Q: The target is a polyketide cyclase / dehydrase and lipid transport protein from Actinomycetes, possibly just one domain of it.

Target sequence: MTWDKTSARTLAADPAALWDVLADVENWPRWDPDVARVVLHGPVAPGSTGFLYPSGGFRGSVHAKIAKDFTFTSWRPGHEFTLCQPVPLGKMDLRLSVAAVPGGTELTQRIVLDTPLRAVMVRIIGADVVANFGRKCDALARLAAAKPS

Starting minibinder: SKKEKKEILRKFKKVLEKYKENESVQNLLKFFDKIEDVDDDDDDDDDDDDDDDDDPAKKETDDALYKALYEMNDSGLLQKIYNEMQ

A: All structures and binding effects here are computed predictions, not measurements.

Q: The parent is the best design so far, initially the starting one. How does predicted affinity change with Asp74→Gly in the binder's third helix?

A: Predicted affinity falls. Asp74 rests against the target's Ile66, which glycine only grazes. Elsewhere, the binder's Phe31 reaches target Ala119, and the binder's Lys5 meets target Met1 but also nears the like-charged Arg118. Removing the side chain probably costs some packing, and glycine also tends to weaken a helix.

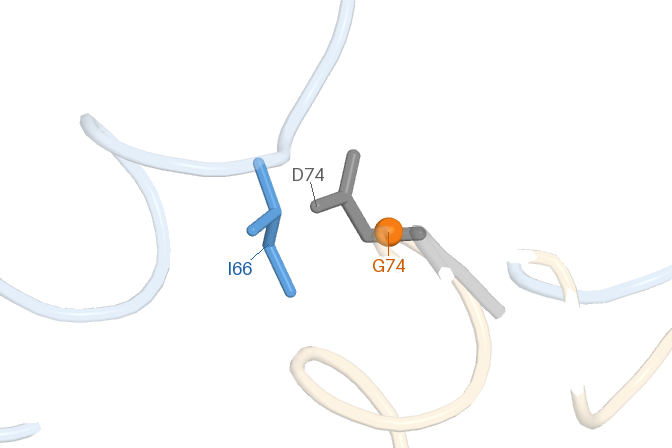
Asp74→Gly beside target Ile66, with the old side chain in gray, the new residue in orange and target residues in blue. The close-ups each come from a single predicted structure, whose polar contacts are dashed; the text counts only contacts that most of the models share.

Q: Does the Asp50→Leu mutant, changed in the binder's long acidic loop, show enhanced predicted affinity over the parent?

A: No, it is comparable. Neither aspartate nor leucine keeps a lasting contact with the target here. A hydrophobic side chain presumably offers little without a surface to settle against, so the parent stays.

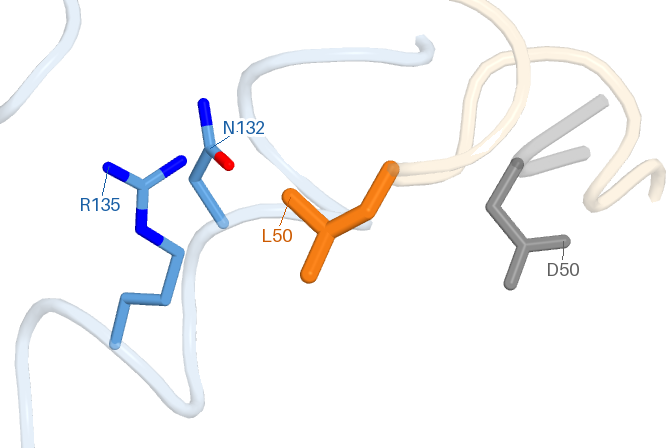
Asp50→Leu with target Asn132 and Arg135, the old binder overlaid on the new pose.

Q: Does the Asp62→Ser mutant, in the third helix, retain less predicted affinity than the parent?

A: No, it holds more, and becomes the new parent. Asp62 lies against the target's Arg123 and Ile124 and forms a salt bridge with that arginine. Serine replaces these with a hydrogen bond to Arg123.

The neighboring contacts rearrange too. The binder's Leu9 gains target Ala119, and its Ile35 gains Ala119 and Val120. Meanwhile binder Phe31, Phe32 and Tyr66 let go of target Arg123, Val120 and Val62, respectively. A neutral polar side chain may let the helices seat better, which would outweigh the lost salt bridge.

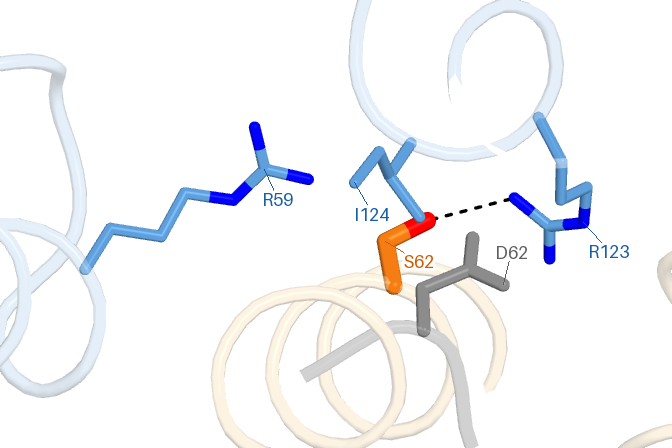
Asp62→Ser with target Arg59, Arg123 and Ile124.

Q: True or false: swapping the next residue, Asp63→Leu, is predicted to outperform the parent in binding.

A: False, it is predicted to underperform by a wide margin. Asp63 sits against the target's Phe58 and forms a salt bridge with Arg59. Leucine keeps the phenylalanine contact but cannot pair with a charge. Along the same binder helix, Tyr66 loses target Arg59, Lys67 loses Phe58, and Asp74 loses Ile66. Unlike the salt bridge at position 62, this one seems to help hold the helix in place.

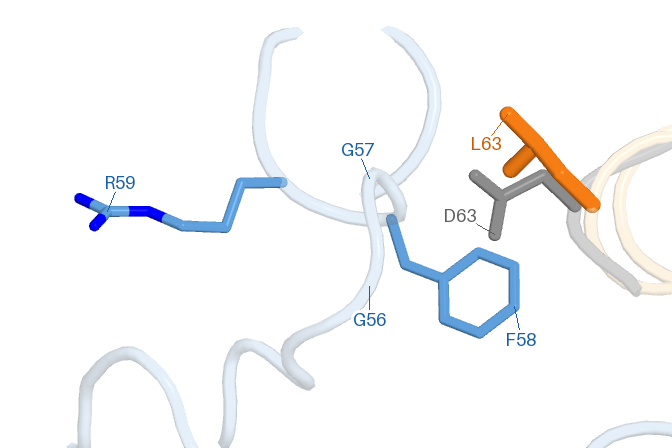
Asp63→Leu with target Gly56, Gly57, Phe58 and Arg59.

Q: Would Phe12→Leu, in the first helix, be expected to compromise the binder's hold?

A: Yes, it likely would. Phe12 leans on the target's Leu117, which the smaller leucine hardly reaches. The binder's Ile35 also moves from target Ala119 and Val120 to Arg123, and binder Val38 loses Arg123. New contacts, including a hydrogen bond from binder Ser62 to target Arg59, do not make up the difference. The ring's reach appears to matter, since leucine is also hydrophobic.

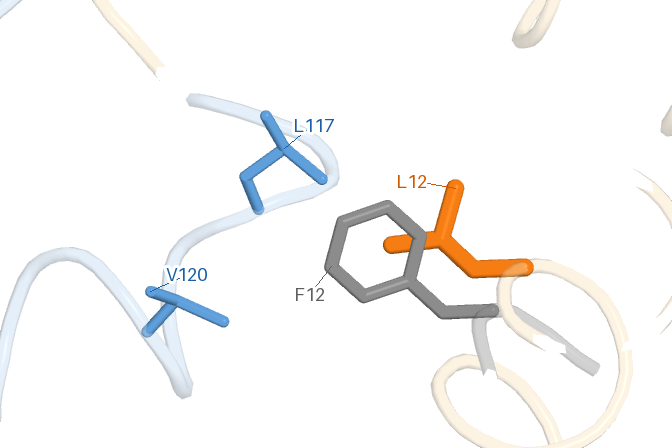
Phe12→Leu with target Leu117 and Val120.

Q: Is Leu69→Ala, in the third helix, a predicted gain or loss for binding?

A: Seemingly a loss. Leu69 spans the target's Pro88 and Val120, while alanine only brushes them, and the binder settles into a different position. Its Leu9 and Ile35 lose their contacts at target Ala119 and Val120, where binder Phe31 moves in. Leucine probably supplies the nonpolar bulk needed between a target loop and a target helix.

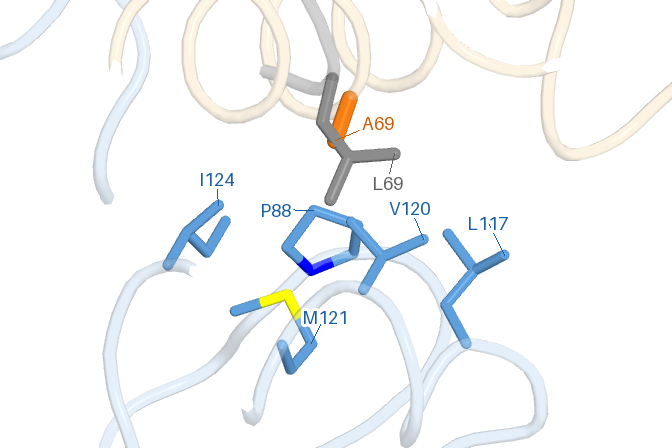
Leu69→Ala with target Pro88, Leu117, Val120, Met121 and Ile124.

Q: What happens to predicted affinity with Glu21→Asp, in the loop after the first helix?

A: Predicted affinity holds steady. Neither residue makes a persistent contact with the target. The swap keeps the negative charge and merely shortens a side chain away from the interface, so the parent is unchanged.

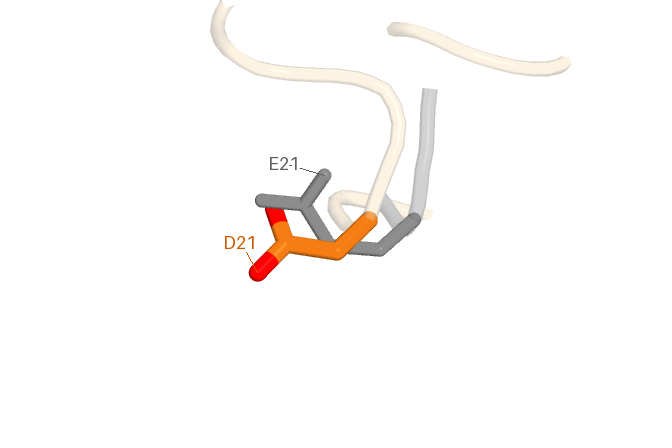
Glu21→Asp, with no target residue near enough to be drawn.

Q: Does the Leu9→Thr mutant, in the first helix, show enhanced predicted affinity over the parent?

A: No, it is greatly diminished. Leu9 touches the target's Ala119, whereas threonine finds no stable partner. The binder's Ile35 and Val38 also lose contacts along that target helix, while binder Phe31 and Phe32 move onto Val120. Threonine is shorter, more polar and less suited to a helix. The size of the drop suggests that leucine also helps position the surrounding binder residues.

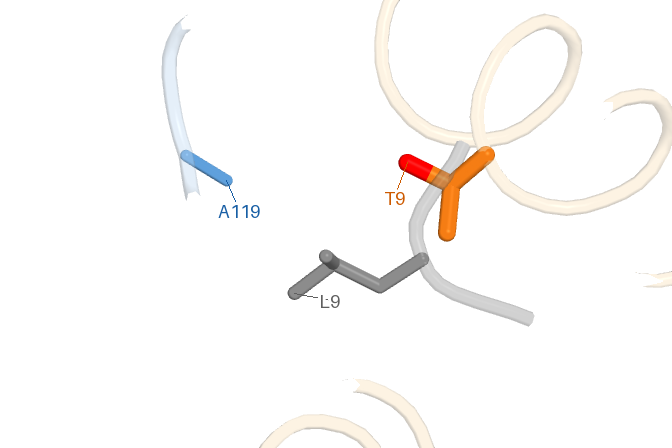
Leu9→Thr beside target Ala119.

Q: The parent carries serine at position 62. Does the Ser62→Asn mutant retain less predicted affinity?

A: No, it retains about the same, and serine stays. Asparagine also hydrogen-bonds to the target's Arg123, and the binder's Tyr66 regains target Val62. Asparagine is close to the original aspartate in size, so serine's earlier advantage is unlikely to come from smallness alone. An uncharged hydrogen-bonding group is what the two preferred residues share.

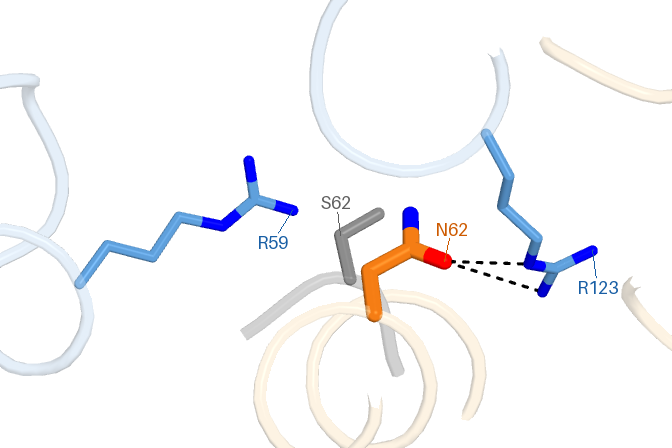
Ser62→Asn with target Arg59 and Arg123.

Q: True or false: the Gln79→Arg mutant, in the fourth helix, is predicted to outperform the parent.

A: False, the two are predicted to tie. Both side chains lie against the target's Leu89. Each has a nonpolar stem that could make this contact, and arginine's charge finds no partner. Glutamine stays.

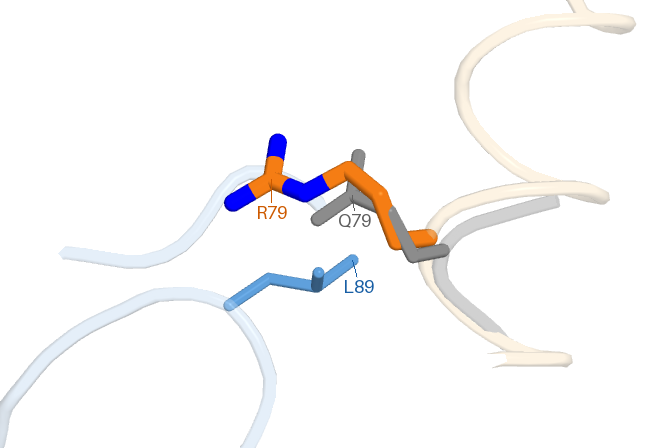
Gln79→Arg beside target Leu89.

Q: Would Lys67→Arg, in the third helix, be expected to compromise the hold?

A: Unlikely, as the predicted hold stays about the same. Lysine and arginine both rest on the target's Phe58 and Val62. The swap preserves a long stem and a positive tip, and either residue seems able to cover these hydrophobic side chains. The parent keeps lysine.

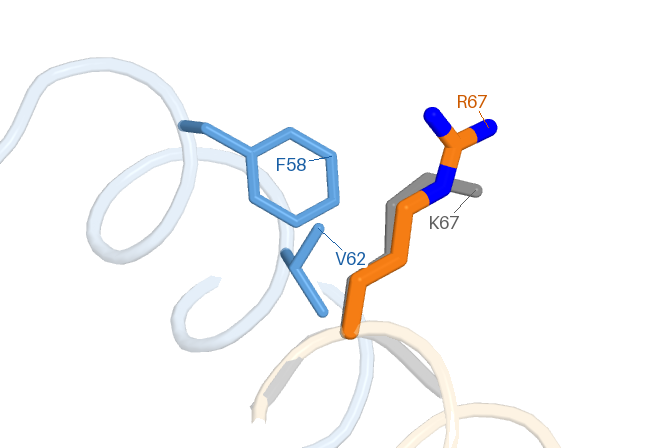
Lys67→Arg with target Phe58 and Val62.

Q: Is Tyr66→Asn, in the same helix, a predicted gain or loss?

A: Seemingly a large loss. Tyr66 fits among the target's Arg59, His63, Ile124 and Ile125, and hydrogen-bonds to His63. Asparagine keeps Ile124 and picks up Phe58, but gives up the rest.

The binder also changes position. Its Ser62 loses the hydrogen bond to target Arg123, and its Ile35 leaves target Ala119. New hydrogen bonds from binder Asp63 and Asn73 to the target backbone at Gly57 and Leu89 do not compensate. Tyrosine probably serves as an anchor, with a ring broad enough to link two target helices and a hydroxyl available for hydrogen bonding.

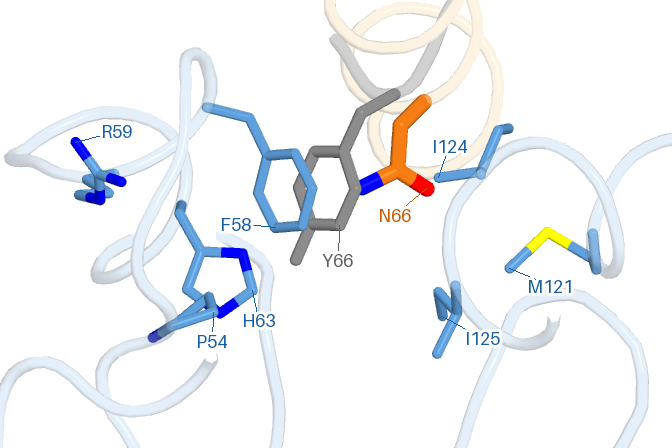
Tyr66→Asn with target Pro54, Phe58, Arg59, His63, Met121, Ile124 and Ile125.

Q: How does predicted affinity respond to Asp42→Trp, in the acidic loop?

A: Predicted affinity falls. Asp42 takes part in a backbone hydrogen bond with the target's Lys5. Tryptophan loses that bond and lies on target Ala119 instead. The binder's Leu9 and Ile35 both leave Ala119, and Ile35 also leaves target Val120, which binder Phe32 picks up. The large ring appears to compete for a patch that the binder already covers.

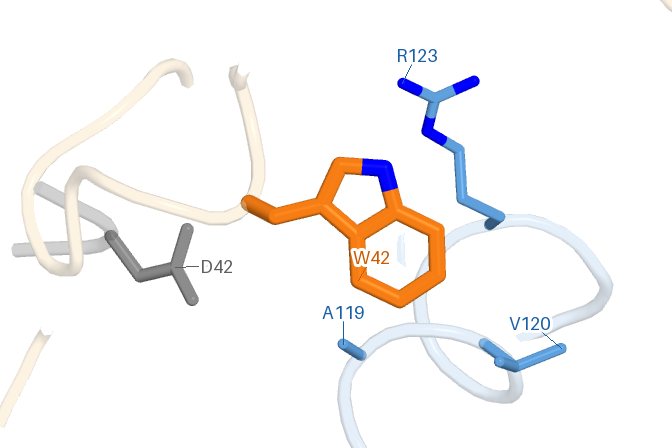
Asp42→Trp with target Ala119, Val120 and Arg123, the old binder overlaid on the new pose.

Q: Does the Asn73→Trp mutant, in the third helix, show enhanced predicted affinity over the parent?

A: Yes, it is enhanced, and this mutant becomes the parent, carrying Ser62 forward too. Asn73 contacts only the target's Pro88. Tryptophan keeps that contact and extends over Ile66, Lys68 and Val87, while the binder's Asp40 gains target Trp3. The broad ring probably covers a largely nonpolar surface that asparagine leaves open, and it does so without displacing other contacts.

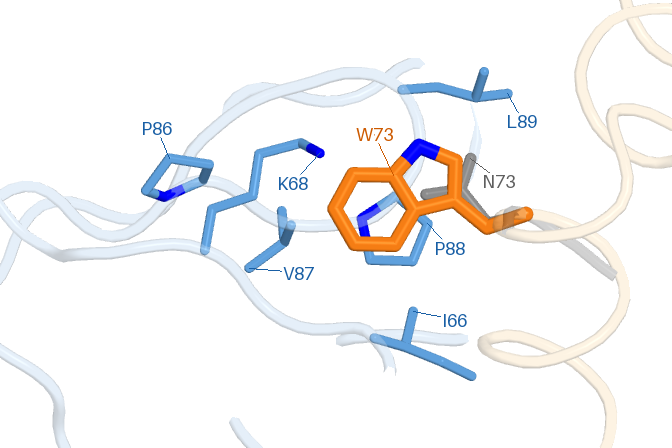
Asn73→Trp with target Ile66, Lys68, Pro86, Val87, Pro88 and Leu89.

Q: Does the Asp40→Ile mutant, in the acidic loop, retain less predicted affinity than this parent?

A: Yes, it retains less. Asp40 lies against the target's Trp3, has a backbone hydrogen bond with target Lys5, and forms a salt bridge with Arg118. Isoleucine gives these up for a glancing contact with Ala119. Binder Asp42 takes over at Trp3, but the binder's own Lys5 and Ile35 leave Ala119. An acidic residue seems to tether this stretch of loop to the target's positive charges.

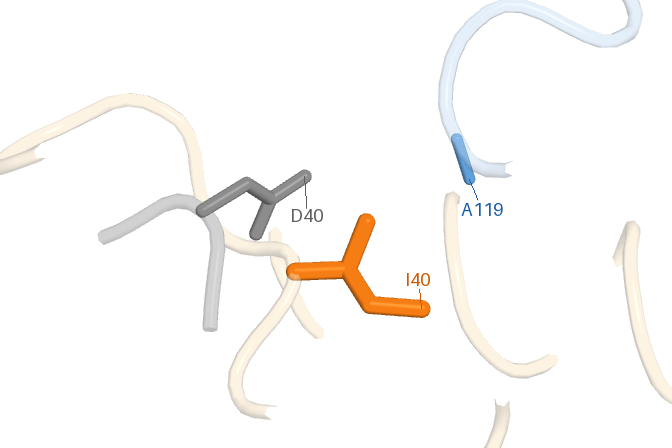
Asp40→Ile beside target Ala119, the old binder overlaid on the new pose.

Q: True or false: with Trp73 now present, Gln79→Arg is predicted to outperform the parent.

A: False, the prediction is again a tie. Arginine rests on the target's Leu89 just as glutamine does, and the added charge brings no apparent benefit in this background either. Glutamine is kept.

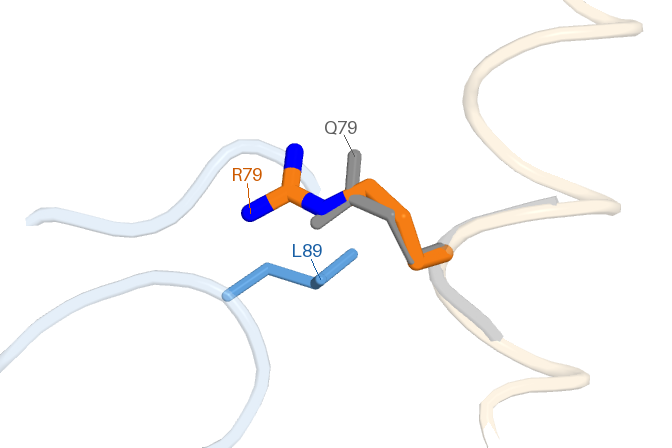
Gln79→Arg in the Trp73 parent, beside target Leu89.

Q: Which design is best overall?

A: The one combining Asp62→Ser and Asn73→Trp. It is predicted to bind far better than the starting design, and its interface is modelled with confidence.

Final sequence: SKKEKKEILRKFKKVLEKYKENESVQNLLKFFDKIEDVDDDDDDDDDDDDDDDDDPAKKETSDALYKALYEMWDSGLLQKIYNEMQ

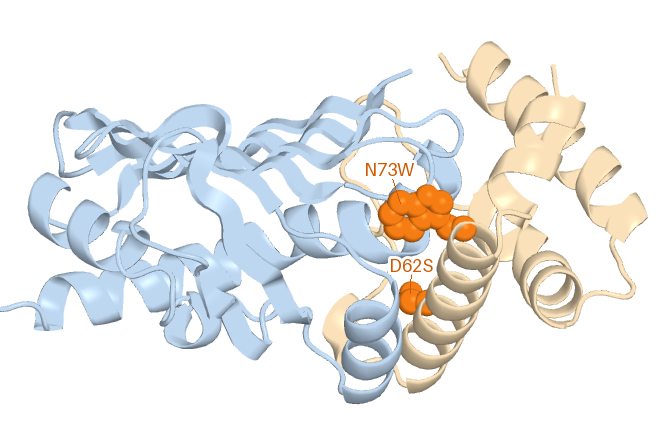
The final complex, with the target in pale blue, the binder in pale orange, and the side chains changed by Asp62→Ser and Asn73→Trp as orange spheres.

Q: What does this target want from a binder?

A: The predictions favor a central helix that combines large side chains with well-placed polar ones. On that binder helix, Tyr66 fills the site around target His63 and Ile124, Leu69 bridges target Pro88 and Val120, and Trp73 covers the patch around target Ile66 and Val87. Binder position 63 favors an acid facing target Arg59, while position 62 favors neutral serine or asparagine facing Arg123.

Around this helix, the predictions favor substantial hydrophobic residues at binder positions 9 and 12, against target Ala119 and Leu117, and aspartate at 40, against target Arg118. Binder positions 67 and 79 accept either long side chain tried, and the swaps at 21 and 50 make little difference.

They disfavor shrinking the hydrophobic and aromatic anchors, placing glycine at binder position 74, and replacing the acids at 40, 42 or 63 with hydrophobic residues. Added bulk appears to help where it covers open target surface, and to hurt where it crowds out existing contacts.